Engineer: The target is DNA recombination-mediator protein A from Actinomycetes: MLKIGVTGHRLLTEKIAAYADQWITGFLSGRDTDIIGMTSLADGADQLFARAVLQRGGTLQAVIPARDYAGTIIDRASYYDLIAAATTVTELDYDHALPTAYMAAGKYIVDNSDVVVAIWDGNPGRGPGGTADAVAYARQVGRQVHVCWPPGVARPTYPR

The starting minibinder is: MRRKREMQTWTKPQLKAAVEEALDEYLAMEEAGASPEEIQDFKDDLSAVELAGLEFAIERHRAQ

The two are predicted to dock like this:
Amino acid sequence: MLKIGVTGHRLLTEKIAAYADQWITGFLSGRDTDIIGMTSLADGADQLFARAVLQRGGTLQAVIPARDYAGTIIDRASYYDLIAAATTVTELDYDHALPTAYMAAGKYIVDNSDVVVAIWDGNPGRGPGGTADAVAYARQVGRQVHVCWPPGVARPTYPR
Amino acid sequence: MRRKREMQTWTKPQLKAAVEEALDEYLAMEEAGASPEEIQDFKDDLSAVELAGLEFAIERHRAQ
């Protein structure tokens, strides 16, 4: 049994998402054991990873950072479907989906995983509690981090 | 504060049962003519994942 924590960017272009889907599928097929995916089910990287885990016959453990977290999710139908598919759902003790809650969720996922997958352009974060912070923590505590990003592709910016 | 502020873990059957129970209570409150304030107080007493599940279940129910 291998428990894989995921972190990654929420905004993925179609090209980046296709690359990540192929990469994750290959990463998971190389494993000869049962897979547990641990994720907060955010848009983008989290939901992409979660679906790949289920497609491969693995299971999900969801980690919900805060009480109002669902309000930050764009694809809520997918979010609710994935929660319903998860074998466990852990709610952290925070009222608001702010950096402190995101940091706590990232730490929880890393602390409870054997390895970490990061859908991450390799750059410093744009604020506390993001992908860069989760990766830094994972490395600090000795978890192997597998970084997935198409070479030479810039991270998209949010529309204005 | 009315809500438990500790970390909590739900199993799949526990969450499904909790959401079904919350939907039944919500529908009973509506049929009984509960005020918007009473309904909001009920929702405020739910965990985040129960509330999310309830809101999704309400939308599905209304689409029938």

Analyst: All structures and binding effects here are predictions from modelled interfaces, not measurements.

Engineer: Should I expect L15F/D44E/L46E/F56M in the binder to leave binding intact, or change it?

Analyst: Change it, for the worse, in the prediction. In the parent sequence, Phe56 rests on target Tyr80 and Leu46 makes a backbone hydrogen bond to target Arg67. The variant has no reliable placement, so the responsible mutation is unclear.

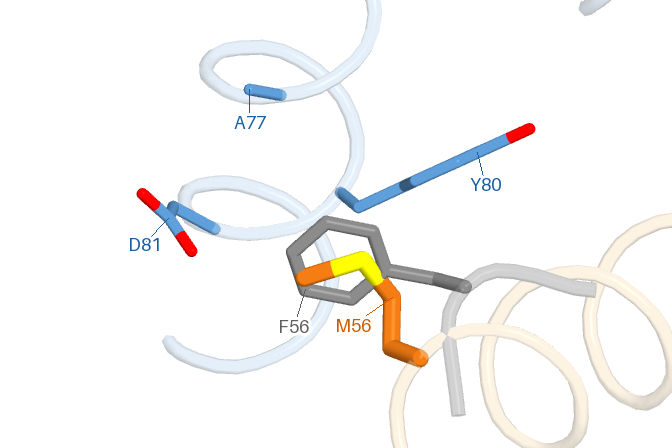
F56M near target Ala77, Tyr80 and Asp81, with the old side chain gray, the new one orange and target residues blue. Throughout, dashed lines are the polar contacts of just the one model drawn; the text counts only contacts that most of the models share.

Engineer: Estimate whether S47A/A48R/E50R improves, impairs, or maintains predicted binding.

Analyst: Likely impairs, leaving no dependable pose. The binder's Ala48 lies against target Arg67, where another arginine could bring crowding and repulsion, though the accompanying mutations may contribute.

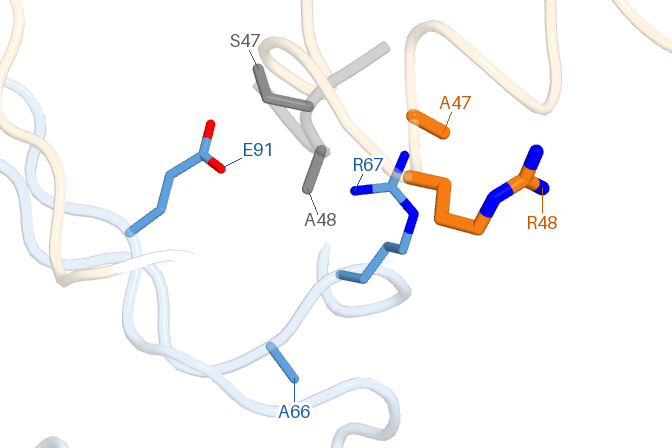
A48R/S47A laid onto the parent pose, near target Arg67 and Glu91.

Engineer: Can R5Y/D44E/F56R be regarded as beneficial?

Analyst: No, it is predicted to be inconsequential. Binder position 5 loses its salt bridge to target Asp95, while Arg56 keeps contact with target Tyr80 and pairs with target Asp81. These may offset each other.

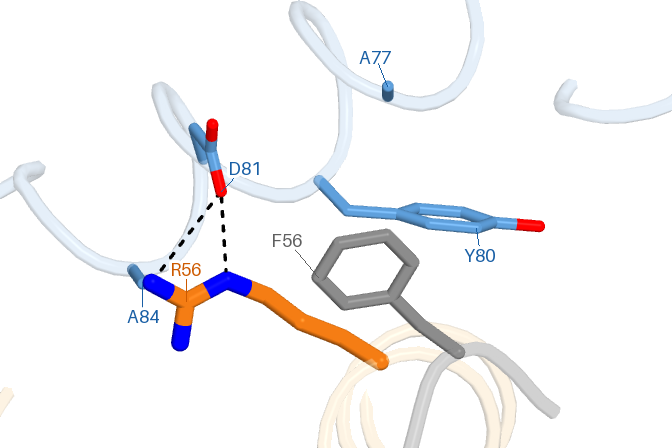
F56R near target Tyr80 and Asp81.

Engineer: Is R5K/E6L/D45Y a downgrade from the parent sequence?

Analyst: No, essentially a lateral move in the model. Lys5 preserves the positive charge and the bridge to target Asp95. Leu6 adds a backbone hydrogen bond to target Asp93, but the binder's Met7 loses contact with target Tyr108.

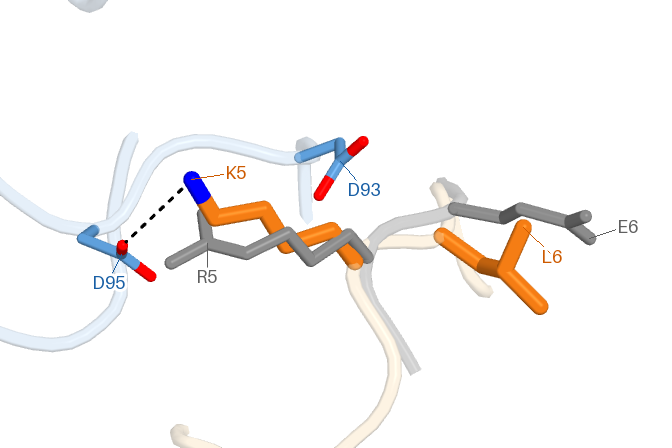
R5K/E6L near target Asp93 and Asp95.

Engineer: Tell me whether D44S affects binding.

Analyst: It isn't predicted to. Asp44, in the binder's second helix, only grazes target Arg67, so serine gives up little.

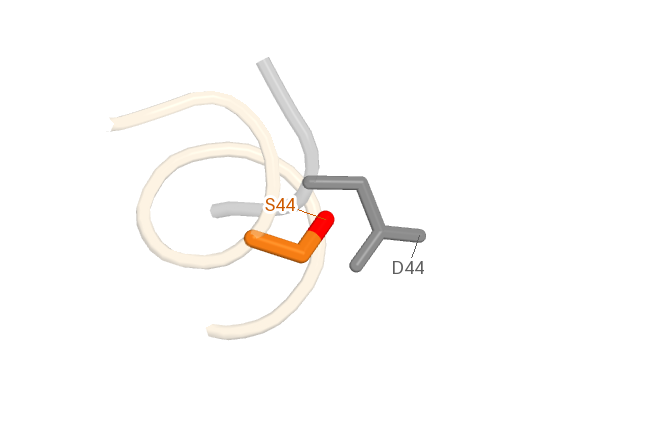
D44S, with no target residue close enough to draw.

Engineer: Should I expect D44L/E55P/F56L/R60Q to change binding?

Analyst: Yes, for the worse, by prediction, and the pose becomes uncertain. The variant removes Phe56's ring from target Tyr80 and Arg60's charge from target Asp81. Proline may also distort the binder's third helix, which carries both residues.

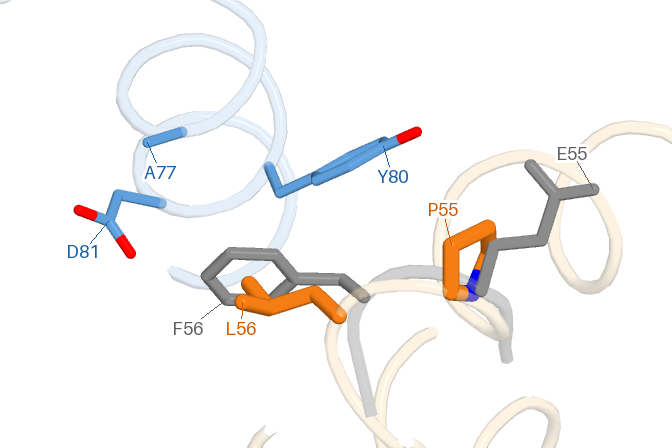
F56L/E55P laid onto the parent pose, near target Tyr80 and Asp81.

Engineer: What is your estimate for M1S/T9A/A48I?

Analyst: It likely impairs binding, with no trustworthy pose predicted. Ala9 lacks the threonine hydroxyl suited to bonding with target Thr90, and branched Ile48 may be too bulky beside target Arg67. Either could matter.

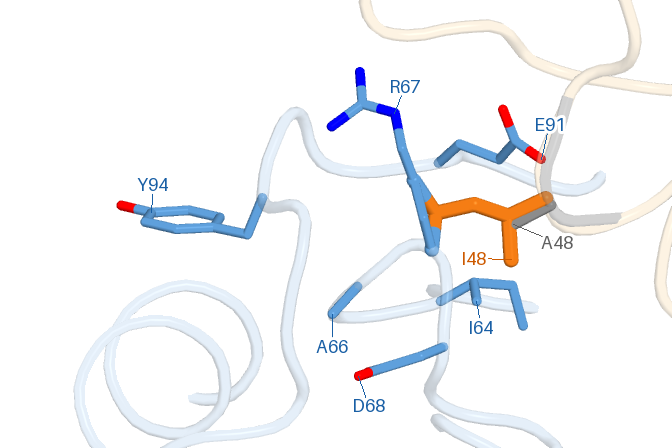
A48I near target Ile64, Arg67 and Glu91.

Engineer: Can S47F be regarded as beneficial?

Analyst: Yes, the predicted gain is large, and this becomes the parent sequence. Ser47, in the loop before the binder's third helix, only brushes target Glu91, whereas phenylalanine lies against it. The binder's Trp10 and Val49 gain contact with target Val89 and Ile64 respectively, and its Lys43 gains a backbone hydrogen bond to target Arg67. Despite looser binder contact at target Thr87, the region seems better seated.

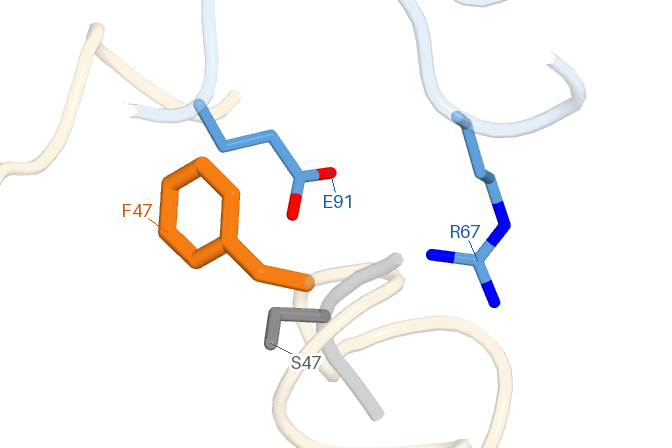
S47F near target Arg67 and Glu91.

Engineer: Should V49S be considered a downgrade?

Analyst: Yes, a steep predicted downgrade, without a credible pose. The binder's Val49 nestles against target Ile64 and Val89. Serine probably fits poorly because it brings a polar hydroxyl into a greasy patch.

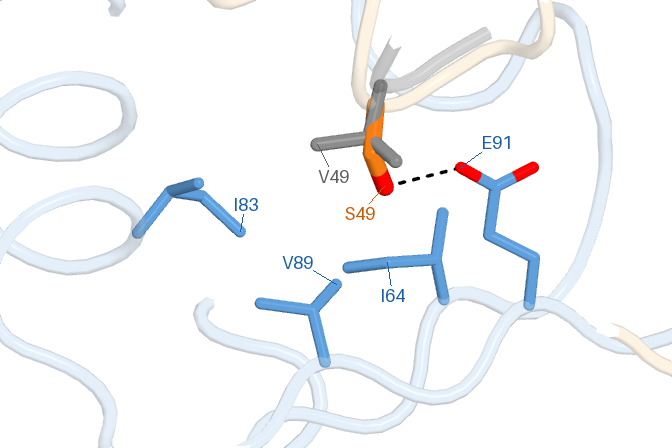
V49S near target Ile64, Ile83 and Val89.

Engineer: Tell me whether W10I/V49A/A52L affects binding.

Analyst: It seems to: predicted binding improves, and these mutations are carried forward. Ile10 gives up tryptophan's packing but retains the backbone pairing with target Val89. Ala49 makes lighter contact than valine while staying nonpolar. Ala52 meets only target Tyr80, whereas Leu52 also reaches target Ala70 and Tyr79. That wider hydrophobic contact may compensate, though no mutation is isolated.

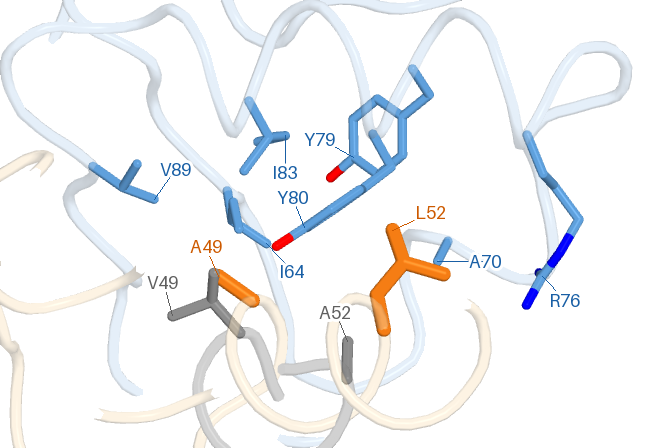
V49A/A52L near target Ile64, Ala70, Tyr79 and Tyr80.

Engineer: Should I expect E6R/Q8F/K12R to leave binding intact, or change it?

Analyst: Leave it intact, according to the model. Phe8 keeps glutamine's backbone pairing with target Glu91, and Arg6 remains peripheral. Arg12 adds a hydrogen bond to the backbone of target Ala84, without evident benefit.

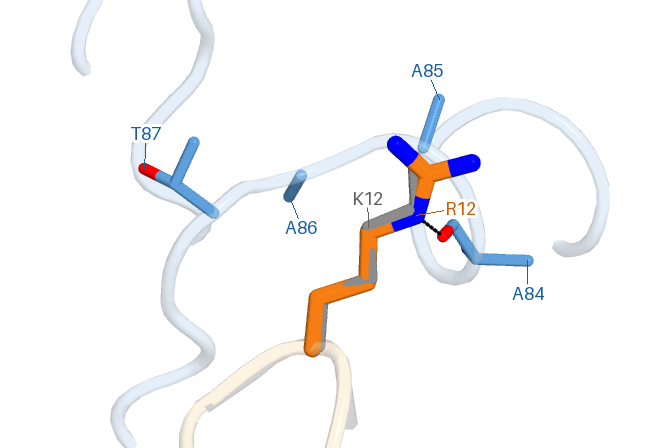
K12R near target Ala84, Ala85 and Thr87.

Engineer: Estimate the effect of R5E/E6K/F56E.

Analyst: It likely impairs binding severely, and no pose is convincing. Glu5 replaces arginine's salt bridge to target Asp95 with possible repulsion. Glu56 removes a ring lying across target Arg76, Ala77 and Tyr80. Both are plausible causes.

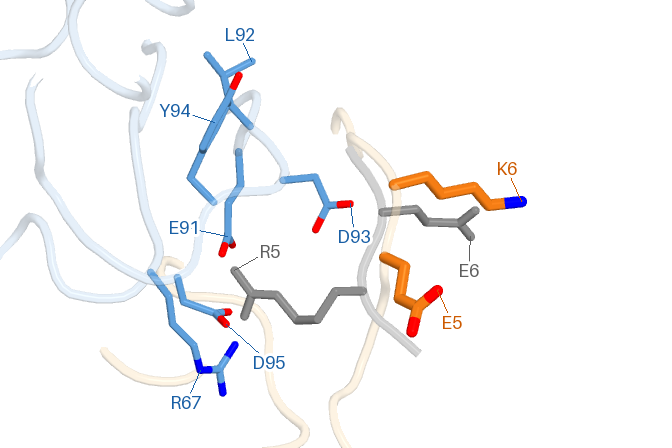
R5E/E6K near target Arg67, Asp93 and Asp95.

Engineer: Can L52Y be regarded as beneficial?

Analyst: No, it is predicted to be strongly detrimental, leaving the placement unresolved. The binder's Leu52 fits among target Ala70, Tyr79 and Tyr80. Tyrosine's longer, rigid, hydroxyl-tipped side chain probably overfills that space.

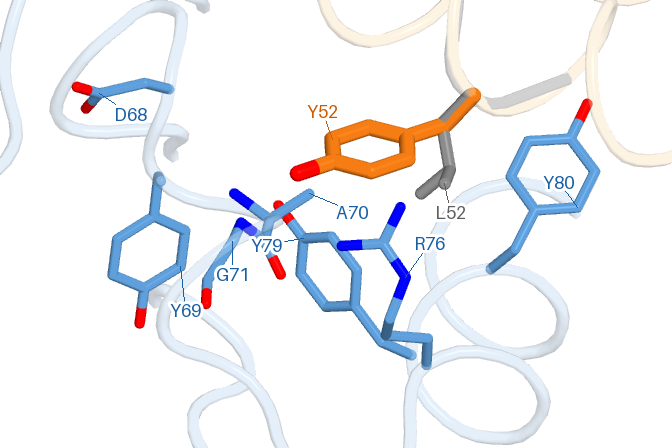
L52Y laid onto the parent pose, near target Ala70, Tyr79 and Tyr80.

Engineer: Is T11S a downgrade?

Analyst: No, the model makes it a lateral move. Either residue on the binder's strand only skims target Thr87 and Thr88, so the methyl group seems dispensable.

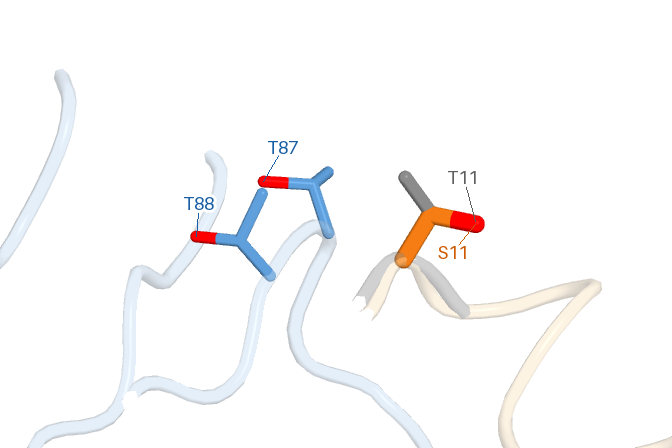
T11S near target Thr87 and Thr88.

Engineer: Tell me whether R2N/E6S/D45E affects binding.

Analyst: It doesn't appear to in the prediction. Asn2, Ser6 and Glu45 sit at the fringe, making only glancing contact with target Asp95, Asp93 and Arg67 respectively. The residues they replace offer little either.

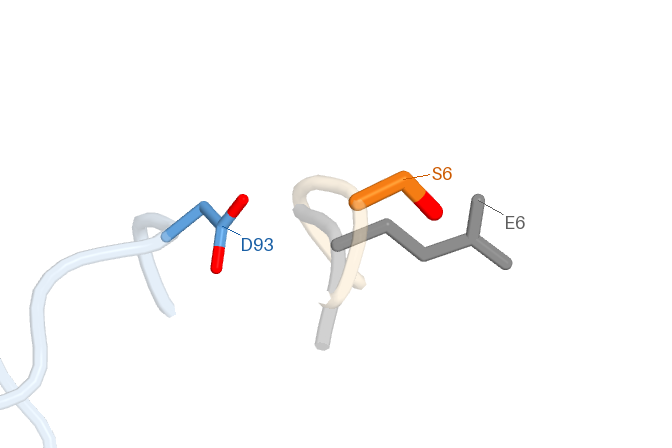
E6S near target Asp93.

Engineer: Should I expect F47V to change binding?

Analyst: Yes, much for the worse, with no reliable pose predicted. Valine cannot match the ring's broad contact with target Glu91, and its branching near the backbone may strain the binder's loop.

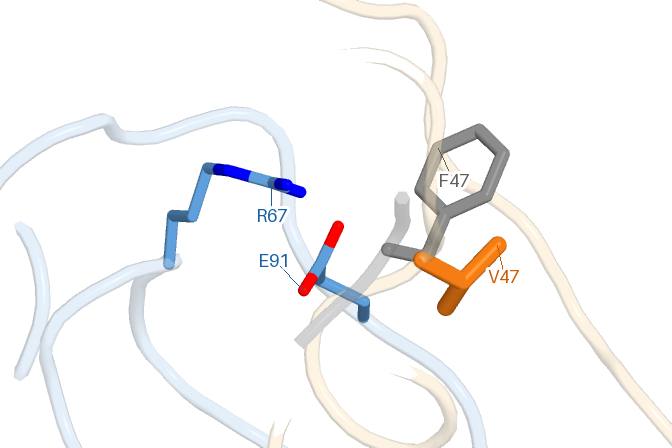
F47V near target Arg67 and Glu91.

Engineer: How would you estimate R5E/I10M/L46P/F47E?

Analyst: It likely impairs binding sharply, and the modelled pose is uncertain. Glu5 and Glu47 would bring negative charges near target Asp95 and Glu91. Pro46 could reshape the binder loop that bonds to target Arg67. Their effects cannot be separated.

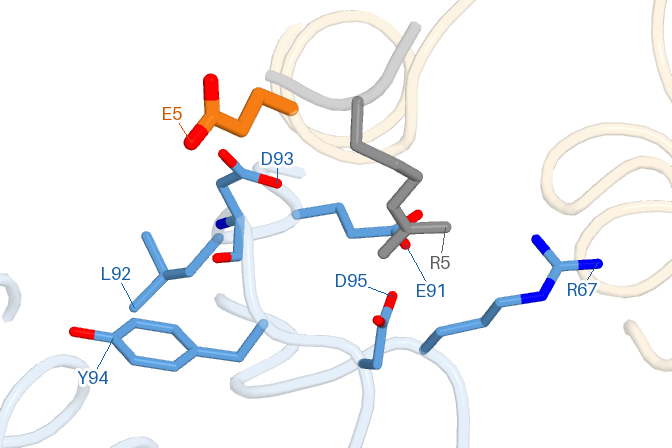
R5E laid onto the parent pose, near target Arg67, Asp93 and Asp95.

Engineer: Can E6R/Q8F/A18G/F47S be regarded as beneficial?

Analyst: Yes, it is predicted to be beneficial and becomes the parent sequence. Restored Ser47 trades ring contact for a hydrogen bond to target Glu91. Phe8 now lies against that glutamate, and the binder's Ala49 gains a backbone hydrogen bond to it. Arg6 stays marginal and Gly18 makes no lasting contact. Phe8 may take over the ring's role, but E6R/Q8F was neutral alongside K12R, so credit belongs to the combination.

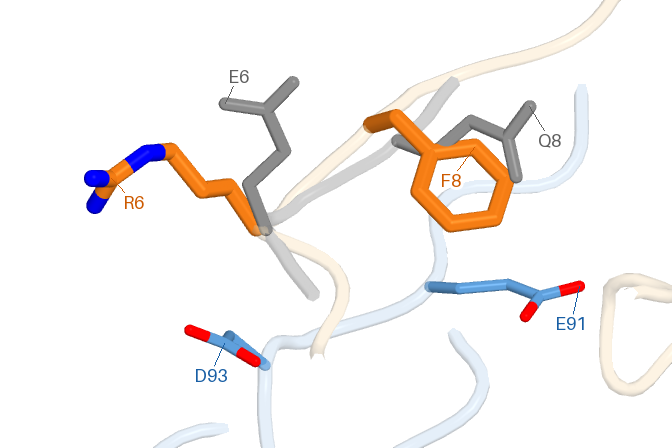
Q8F/E6R near target Glu91 and Asp93.

Engineer: Which design is best overall?

Analyst: That last variant, carrying E6R/Q8F/W10I/A18G/V49A/A52L relative to the start. It is predicted to bind far better, with a confidently modelled interface: MRRKRRMFTITKPQLKAGVEEALDEYLAMEEAGASPEEIQDFKDDLSAAELLGLEFAIERHRAQ

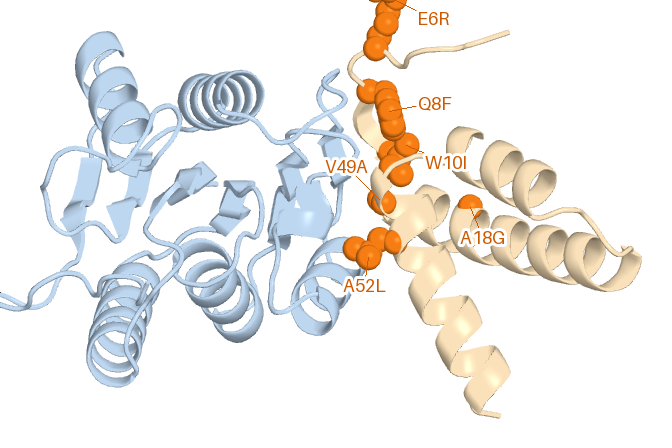
The final complex, with the target pale blue, the binder pale orange and side chains differing from the start as orange spheres.

Engineer: What does this target want from a binder?

Analyst: The predictions favor a binder strand whose residues 8, 10 and 12 pair through their backbones with target Glu91, Val89 and Thr87. Side chains there can vary, while the neighbouring Met7 supplies hydrophobic contact and Thr9 a hydrogen bond.

Around target Glu91, they favor phenylalanine at binder position 47, or serine there with phenylalanine at 8. The preceding binder residues offer backbone hydrogen bonds to target Arg67. The binder's third helix does best with small nonpolar residues at 48 and 49, leucine at 52, and a side chain such as phenylalanine at 56 covering target Tyr80. A positive residue near the binder's N-terminus, finally Lys4, complements target Asp95.

The clearest things to avoid in the binder are valine at 47, serine at 49 and tyrosine at 52. Bulk at 48, glutamate at 5, 47 or 56, and proline at 46 or 55 are also suspect, though they appear only alongside other mutations.